The target was a VOC family protein from Gammaproteobacteria.

Target sequence: MRTDTMLFARDVVATSRWYQDFLGMQSGHGGSEFEMLMDGDTLLLELHEIDADHNHGVSTTTPLGHGVLVFVHVDDPRAALGRARELGIEVLSDLQYNEQANMTEFTVRDPNGYAICICKSHWT

Starting antibody Fv (heavy chain H: and light chain L:, each numbered sequentially; residues without a prefix are the target's): VH: EVQLVESGGGLVKPGGSLKLSCAASGFTFSKRSMSWVRQTPEKRLEWVAMILFVGNRKYYPDSVKGRFTISRDNAKNTLYLQMSSLRSEDTAMYYCARKIGQRTFDYWGQGTLVTVSA VL: DIQMTQSPASQSASLGESVTITCLASQTIDDFLAWYQQKPGKSPQLLIYAASKLLDGVPSRFSGSGSGTKFSFKISSLQAEDFVSYYCQQSYSDTLTFGGGTKLEIK

Modelled complex:
Amino acid sequence: MRTDTMLFARDVVATSRWYQDFLGMQSGHGGSEFEMLMDGDTLLLELHEIDADHNHGVSTTTPLGHGVLVFVHVDDPRAALGRARELGIEVLSDLQYNEQANMTEFTVRDPNGYAICICKSHWT
Amino acid sequence: EVQLVESGGGLVKPGGSLKLSCAASGFTFSKRSMSWVRQTPEKRLEWVAMILFVGNRKYYPDSVKGRFTISRDNAKNTLYLQMSSLRSEDTAMYYCARKIGQRTFDYWGQGTLVTVSA
Amino acid sequence: DIQMTQSPASQSASLGESVTITCLASQTIDDFLAWYQQKPGKSPQLLIYAASKLLDGVPSRFSGSGSGTKFSFKISSLQAEDFVSYYCQQSYSDTLTFGGGTKLEIK
Repeated sequence: MRTDTMLFARDVVATSRWYQDFLGMQSGHGGSEFEMLMDGDTLLLELHEIDADHNHGVSTTTPLGHGVLVFVHVDDPRAALGRARELGIEVLSDLQYNEQANMTEFTVRDPNGYAICICKSHWT
Repeated sequence: EVQLVESGGGLVKPGGSLKLSCAASGFTFSKRSMSWVRQTPEKRLEWVAMILFVGNRKYYPDSVKGRFTISRDNAKNTLYLQMSSLRSEDTAMYYCARKIGQRTFDYWGQGTLVTVSA
Repeated sequence: DIQMTQSPASQSASLGESVTITCLASQTIDDFLAWYQQKPGKSPQLLIYAASKLLDGVPSRFSGSGSGTKFSFKISSLQAEDFVSYYCQQSYSDTLTFGGGTKLEIK
């Protein structure tokens, strides 16, 4: 069993570029309707345009980003935070050590309102 | 090395059916989206089907929708195109193609010829 | 469907010259444009994606530019093996479409 995550986006092309510029993900599909964001051959996230007829029962009238937190595990959270600041990305929670999870992490808002936690686990 | 080998082309009458196969090797087939692209006798390239590696998502242009079905067998590393209700305008060389990035195709097979003639 | 108007349909040139091929899209396709080369009797080969990015191993004499609706493909210092056919392809919409092709012939 495994899960795949699809986020709805008002602008799939612009949202895909945001993840590519910020986190180094690669486009695996492209176009205005659908995207697969990749790390090499591994699927990380899917993006889909908002289409009232094909939203799989997901509401299109509530603000996006509600009730979801996406974790992205990276090698260097400090470098990622530097890149977020260079790109003018909204930081929701600054870089901190989460003792309970043994992680260094920070959280940003994506272009559609989703909270994205950039993190690295420690093994000391 | 990446290899894509099409088979199953031939001569059929209008209204007939034909199933094309594409044997893939040299890459992890189950991790790649695949497509069929055809080239008409006038040398025009036409995209005819795509299947994503994430399950059942399939795409077709209106010209073949309802008549062609793309499918895959990941255990056999094989892509298929089931064609039915064939018309003379379906006459073409049919290529199996591997998708990269922005739905462009980095590897193509040598093609299999389909001729639809009364 | 997005129409791709490729011009010219054919072009004659000499070794060492430069040529430019154009594709016009019927609506914006951002930078979702690819260029393919097709040698006689062979399948197409991808040269350029994202309008301007060369696939690894493609000679630097090939280049692409443009965004939105107008795109250019240029070959500098033509070699004998370059006198073949070229196609553009858009991938902005779910329905992929190709240009009509350009046959490059040695003068």

All structures and binding outcomes were computational predictions, and none was measured.

## Step 1: H:Phe53 and H:Lys99

H:phenylalanine 53 to serine was paired with H:lysine 99 to arginine. H:Phe53 had rested against Met36, Met38 and Leu43, while H:Lys99 hydrogen-bonded to the Gly28 backbone. The predicted consequence was a large loss of binding relative to the starting design. No reliable complex emerged. Stripping an aromatic ring from a hydrophobic patch was a plausible cause, but neither mutation was tested alone.

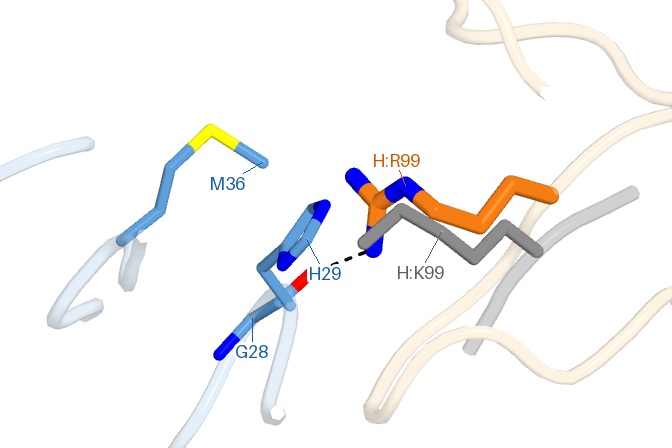
H:lysine 99 to arginine is shown near Gly28, His29 and Met36, with the old side chain gray, the new one orange and target residues blue. Only one of the repeated predictions is pictured each time, with dashes for its possible hydrogen bonds; the text goes by what most predictions agree on, which may be fewer bonds.

## Step 2: H:Arg57 and L:Ser93

This step combined H:arginine 57 to glutamate with L:serine 93 to aspartate. H:Arg57 had lain against Phe34, and L:Ser93 grazed Glu33. Predicted affinity fell far below that of the starting design, which remained the current lead. The binder could not be placed with confidence; added negative charge may have suited this acidic surface poorly.

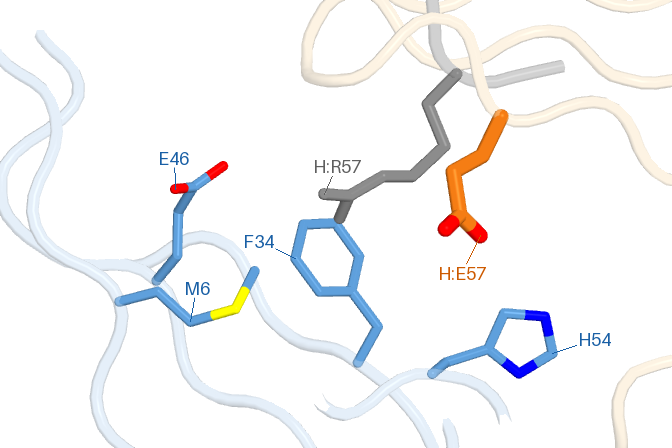
H:arginine 57 to glutamate is shown with Met6, Phe34, Glu46 and His54.

## Step 3: H:Val54 and H:Arg103

The mutations were H:valine 54 to leucine and H:arginine 103 to lysine. H:Val54 had only skimmed Leu43 and Glu46, whereas H:Arg103 packed against His29 and hydrogen-bonded to it and to the Gly30 backbone. Binding was expected to increase, and the variant became the current lead.

H:Leu54 settled against Leu43. H:Lys103 kept the packing and the bonds to the target backbone but gave up the additional bond to His29, which now bonded to L:Asp94. Either fuller hydrophobic contact or the rearrangement around His29 could have helped.

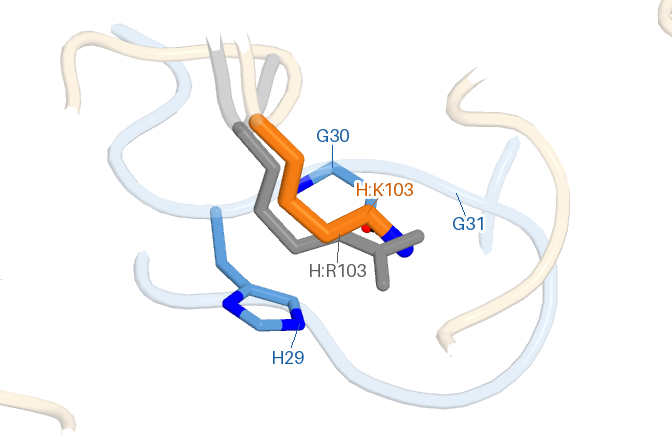
H:arginine 103 to lysine is shown with His29, Gly30 and Gly31.

## Step 4: L:Ser93

L:serine 93 to lysine replaced a residue in marginal contact with Glu33. The variant was predicted to outperform the current lead and replaced it. L:Lys93 lay along Glu33, although H:Leu54 lost its packing against Leu43. No salt bridge appeared, so the benefit probably came from longer reach and general attraction to an acidic loop.

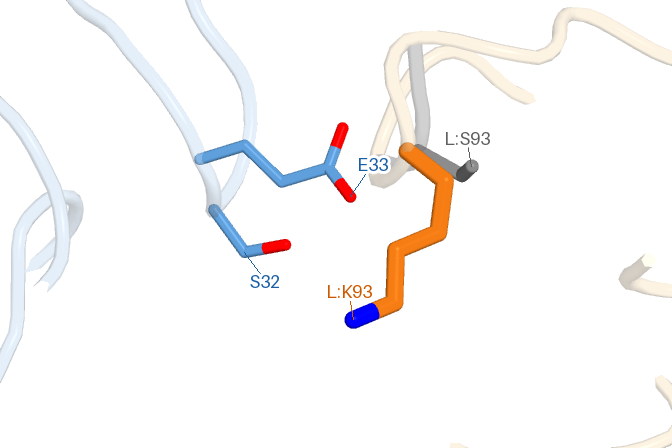
L:serine 93 to lysine is shown with Ser32 and Glu33.

## Step 5: H:Lys99 and L:Tyr92

H:lysine 99 to arginine was tried with L:tyrosine 92 to tryptophan. The lysine had bonded to the Gly28 backbone, and the tyrosine packed against Ser32 while hydrogen-bonding to it through its own backbone. Much of the predicted affinity was lost, and the pair was discarded. No dependable binding geometry was found. Either larger side chain might have crowded the glycine-rich target loop.

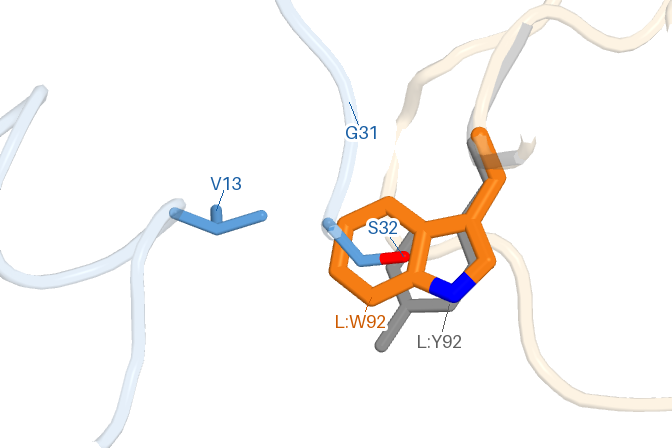
L:tyrosine 92 to tryptophan is shown with Val13, Gly31 and Ser32, with the variant overlaid on the earlier design's pose.

## Step 6: L:Tyr92 and L:Lys93

L:tyrosine 92 to leucine and L:lysine 93 to isoleucine altered the neighbors that contacted Ser32 and Glu33. The variant was modelled as a far weaker binder than the current lead and was dropped. L:Leu92 met Ala52 and L:Ile93 met Asp53, on a different part of the target. This shift suggested that the aliphatic pair could not hold the original polar site.

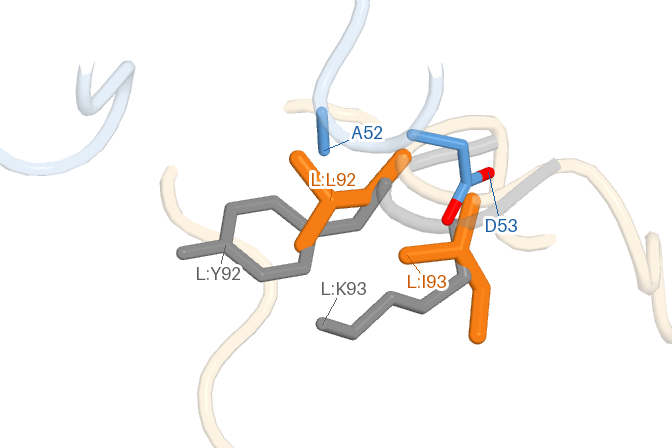
L:tyrosine 92 to leucine and L:lysine 93 to isoleucine are shown with Ala52 and Asp53, with the old binder overlaid on the new pose.

## Step 7: L:Tyr92

L:tyrosine 92 to arginine changed the residue against Ser32 on its own. The computed effect on complex formation was a loss, and the tyrosine was retained. L:Arg92 preserved the Ser32 contacts, but the salt bridge from L:Asp30 to Arg17 disappeared. The tyrosine may therefore have helped position the adjacent light-chain loop.

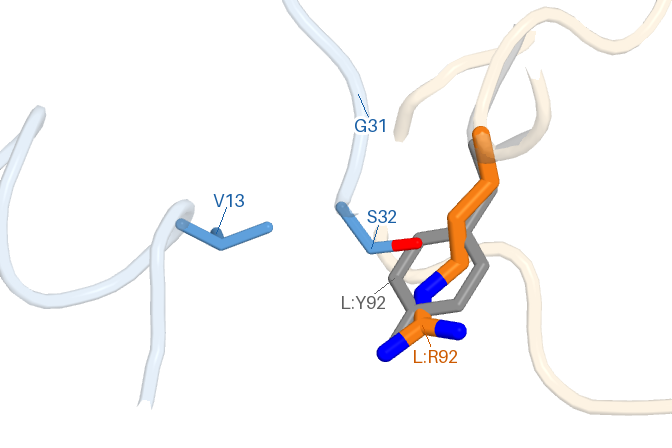
L:tyrosine 92 to arginine is shown with Val13, Gly31 and Ser32.

## Step 8: L:Phe32

L:phenylalanine 32 to serine removed a ring that had covered Val13, Gly30 and Gly31. Predicted affinity dropped sharply, and the current lead stood. The model gave no trustworthy complex. Glycines leave their backbone open to a flat ring, and a small polar side chain probably could not replace that contact.

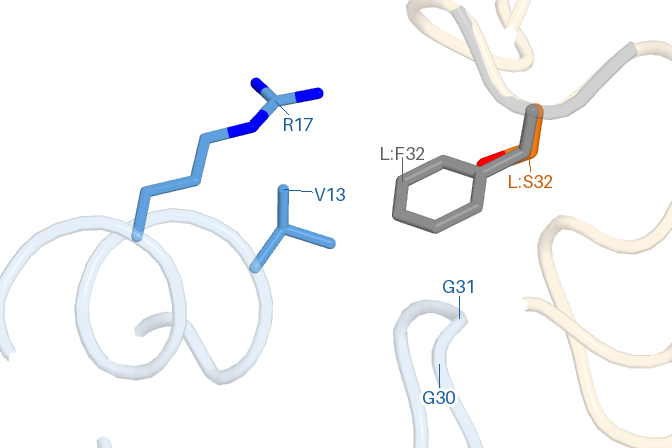
L:phenylalanine 32 to serine is shown with Val13, Arg17, Gly30 and Gly31, with the variant overlaid on the earlier design's pose.

## Step 9: L:Lys93 and L:Asp94

L:lysine 93 to arginine accompanied L:aspartate 94 to glutamate. Both original residues had touched Glu33, and L:Asp94 also hydrogen-bonded to His29 and, through its backbone, to Glu33. Binding was expected to stay level with the current lead, which was kept.

L:Arg93 bonded to Ser32 and formed salt bridges with Glu33 and Glu49. L:Glu94 retained the hydrogen bonds and packed against His29, but still held a negative charge near Glu33. The added contacts brought no evident benefit, perhaps because exposed salt bridges compete with water.

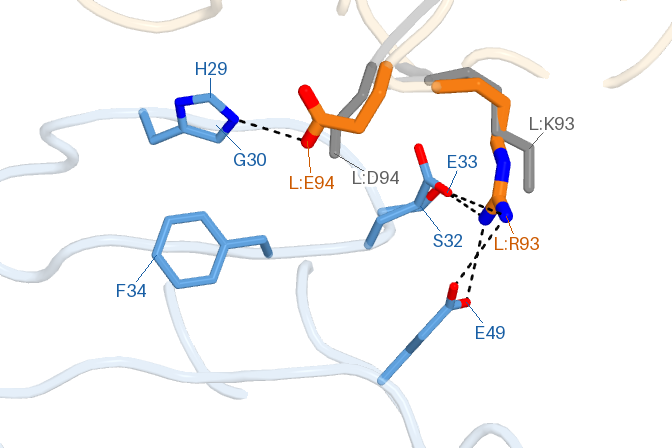
L:aspartate 94 to glutamate and L:lysine 93 to arginine are shown with His29, Gly30, Ser32, Glu33, Phe34 and Glu49.

## Step 10: H:Tyr59 and L:Lys93

H:tyrosine 59 to asparagine was combined with L:lysine 93 to leucine. H:Tyr59 had brushed His29 and Phe34, while L:Lys93 lay along Glu33. The variant performed far worse in the prediction and was set aside. Its placement was too uncertain to assign contacts. Losing the positive charge beside Glu33 may have contributed, as may losing the tyrosine ring.

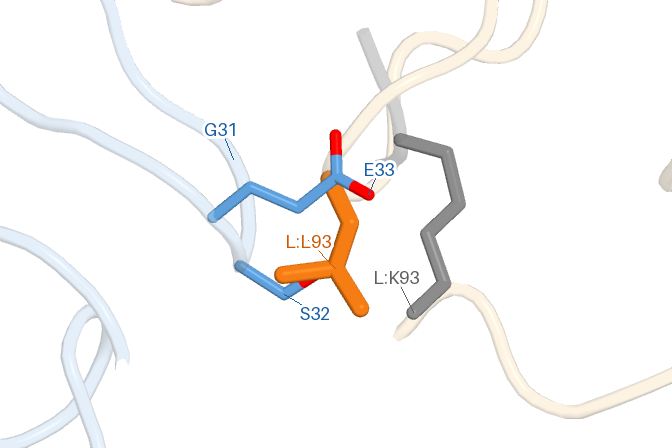
L:lysine 93 to leucine is shown with Gly31, Ser32 and Glu33, with the variant overlaid on the earlier design's pose.

## Step 11: H:Gly55 and H:Gly101

This step introduced H:glycine 55 to arginine and H:glycine 101 to proline. H:Gly55 had made no consistent contact, and H:Gly101 only grazed Ser27, Gly28 and His29. Predicted affinity was gained, and both mutations were carried into the current lead.

H:Arg55 formed salt bridges with Asp4 and Glu46, H:Pro101 packed against Ser27 and Gly28, and H:Leu54 now rested on Met36, Leu43 and Glu46. The arginine complemented an acidic patch and the proline may have stiffened its loop, although their contributions were not separated.

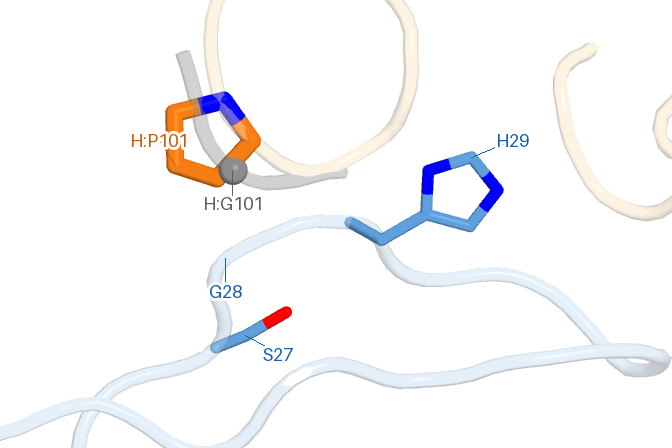
H:glycine 101 to proline is shown with Ser27, Gly28 and His29.

## Step 12: H:Tyr59 and L:Phe32

H:tyrosine 59 to aspartate was paired with L:phenylalanine 32 to methionine. The tyrosine had been in light contact with Phe34, and the phenylalanine covered Val13, Gly30 and Gly31. The variant was a much weaker predicted binder and was not kept.

H:Asp59 had no steady partner, and L:Met32 reached Val13 and Gly31 but not Gly30. The L:Asp30–Arg17 salt bridge and the H:Lys103–Gly30 hydrogen bond were lost. New contacts, including an L:Lys93–Glu33 salt bridge, did not compensate. A flexible chain may have been a poor substitute for the flat ring.

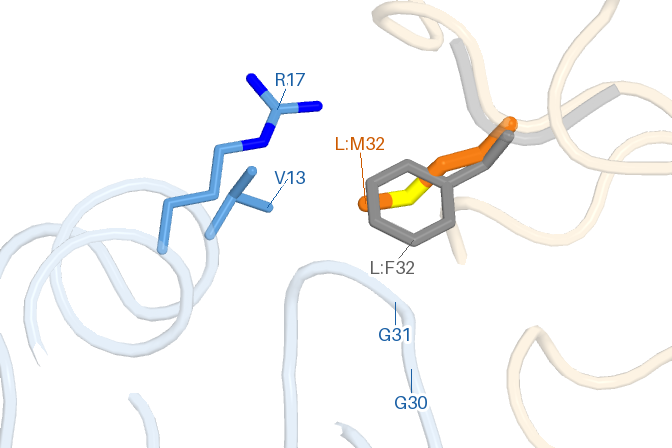
L:phenylalanine 32 to methionine is shown with Val13, Arg17, Gly30 and Gly31.

## Step 13: H:Leu52 and L:Asp94

The mutations were H:leucine 52 to phenylalanine and L:aspartate 94 to valine. H:Leu52 had packed against His29 and Phe34, while L:Asp94 bonded to His29 and sat against Glu33. The modelled result was a large loss of binding, leaving the current lead unchanged.

H:Phe52 lost Phe34, and L:Val94 kept Glu33 but could not bond to His29. H:Lys99 and H:Lys103 also lost their bonds to the Gly28 and Gly30 backbones. Disruption around His29 apparently outweighed any relief of charge repulsion at Glu33.

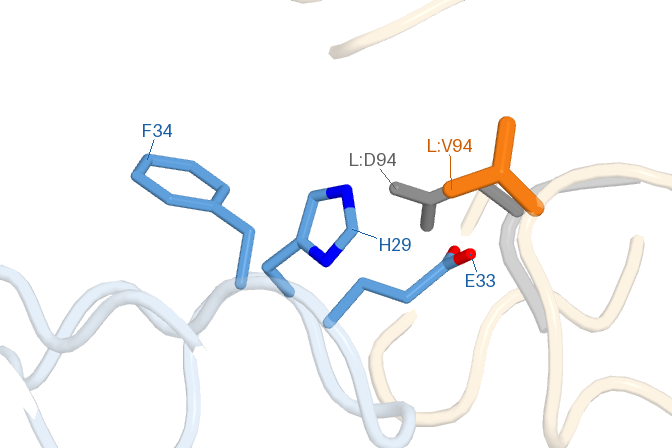
L:aspartate 94 to valine is shown with His29, Glu33 and Phe34.

## Step 14: H:Arg57 and L:Phe32

H:arginine 57 to asparagine and L:phenylalanine 32 to isoleucine changed the residues lying on Phe34 and on Val13, Gly30 and Gly31, respectively. Computed affinity was greatly lowered, and neither mutation was adopted.

H:Asn57 made no lasting contact, and L:Ile32 touched only Val13. H:Pro101 lost Gly28, and L:Asp30 lost Arg17. Together with the other replacements of L:Phe32, this suggested that hydrophobicity alone was insufficient there.

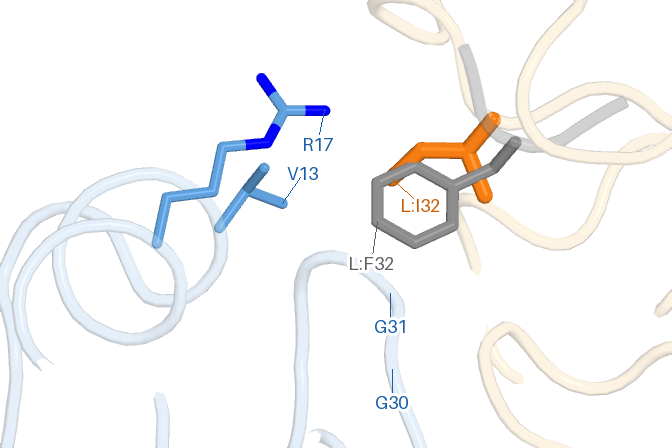
L:phenylalanine 32 to isoleucine is shown with Val13, Arg17, Gly30 and Gly31.

## Step 15: H:Tyr59 and L:Tyr92

H:tyrosine 59 to alanine was combined with L:tyrosine 92 to serine, removing rings that had brushed Phe34 and packed against Ser32, respectively. Binding was expected to decrease steeply, so the current lead remained.

H:Ala59 did not engage the target. L:Ser92 kept the backbone bonds and added a hydrogen bond to Ser32, but no longer packed against it. The L:Asp30–Arg17 salt bridge and the packing of L:Asp94 on Glu33 also vanished. Hydrogen bonding seemingly could not make up for the missing rings.

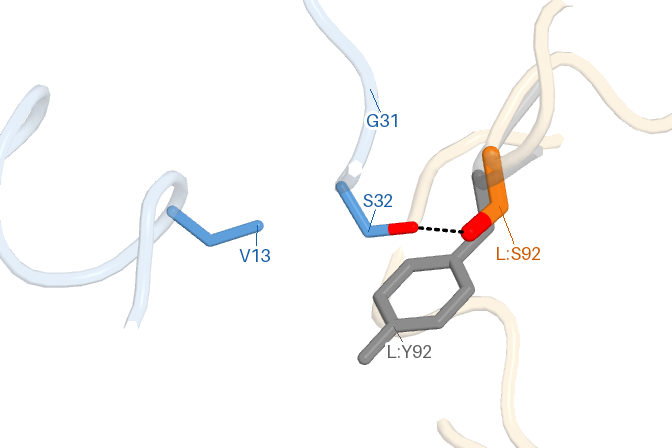
L:tyrosine 92 to serine is shown with Val13, Gly31 and Ser32.

## Step 16: H:Lys99 and H:Gln102

H:lysine 99 to leucine accompanied H:glutamine 102 to lysine. H:Lys99 had bonded to the Gly28 backbone and touched His29, while H:Gln102 shared a backbone hydrogen bond with His29. The variant was predicted to perform on par with the current lead and was not carried forward.

H:Leu99 had no consistent target contact, and H:Lys102 kept the backbone bond while bringing its charge near Arg17. The contacts did not explain the level outcome, though it suggested that the bond to Gly28 was dispensable here.

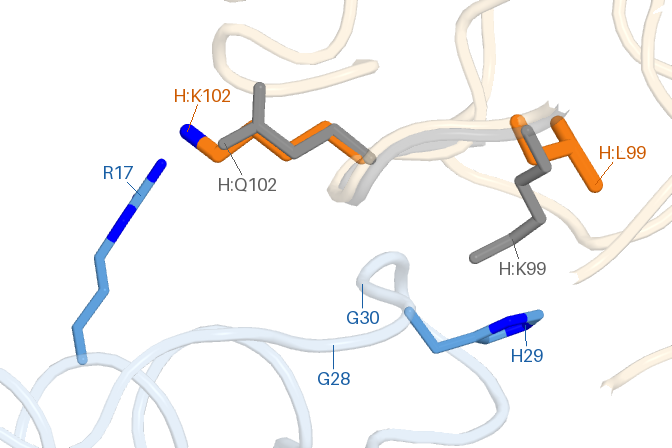
H:glutamine 102 to lysine and H:lysine 99 to leucine are shown with Arg17, Gly28, His29 and Gly30.

## Step 17: H:Leu54

H:leucine 54 to valine restored the starting residue at a position touching Met36, Leu43 and Glu46. Predicted affinity was neither gained nor lost, and the leucine stayed. H:Val54 kept Met36 and Leu43, so either aliphatic residue seemed adequate. This hinted that H:Lys103 mattered more in step 3, although the surrounding design had since changed.

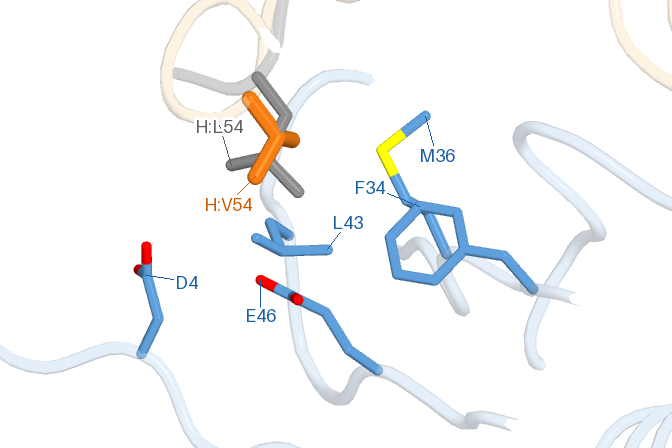
H:leucine 54 to valine is shown with Asp4, Phe34, Met36, Leu43 and Glu46.

## Final design and target preferences

The best design was the lead from step 11, carrying H:Leu54, H:Arg55, H:Pro101, H:Lys103 and L:Lys93. Its interface was modelled with confidence, and it was predicted to bind far better than the starting design.

Final sequence: VH: EVQLVESGGGLVKPGGSLKLSCAASGFTFSKRSMSWVRQTPEKRLEWVAMILFLRNRKYYPDSVKGRFTISRDNAKNTLYLQMSSLRSEDTAMYYCARKIPQKTFDYWGQGTLVTVSA VL: DIQMTQSPASQSASLGESVTITCLASQTIDDFLAWYQQKPGKSPQLLIYAASKLLDGVPSRFSGSGSGTKFSFKISSLQAEDFVSYYCQQSYKDTLTFGGGTKLEIK

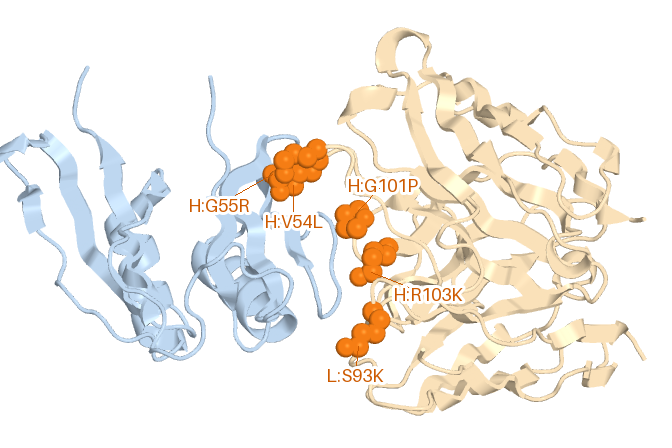
The final complex is shown with the target pale blue, the binder pale orange and the side chains that differ from the start as orange spheres.

The predictions favored a close fit to the target loop from Ser27 to Glu33. Single mutations supported the aromatic ring of L:Phe32 over Val13, Gly30 and Gly31, tyrosine at L:92 against Ser32, and lysine at L:93 beside Glu33. The favored design also placed H:Pro101 against Ser27 and Gly28, with H:Gln102, H:Lys103 and an acidic residue at L:94 hydrogen-bonding to His29.

On the neighboring strands, the models favored hydrophobic cover from H:Leu52, H:Phe53 and leucine or valine at H:54, with H:Arg57 lying on Phe34. Complementary charges completed the interface: H:Arg55 faced Asp4 and Glu46, H:Lys31 faced Asp41, and L:Asp30 and L:Asp31 faced Arg17.

The predictions argued against replacing L:Phe32 or L:Tyr92, and poorer variants often lost the L:Asp30–Arg17 salt bridge. On evidence from paired mutations only, they also disfavored acidic or aliphatic residues at L:93, valine at L:94, phenylalanine at H:52, arginine at H:99, and smaller side chains in place of H:Phe53, H:Arg57 or H:Tyr59.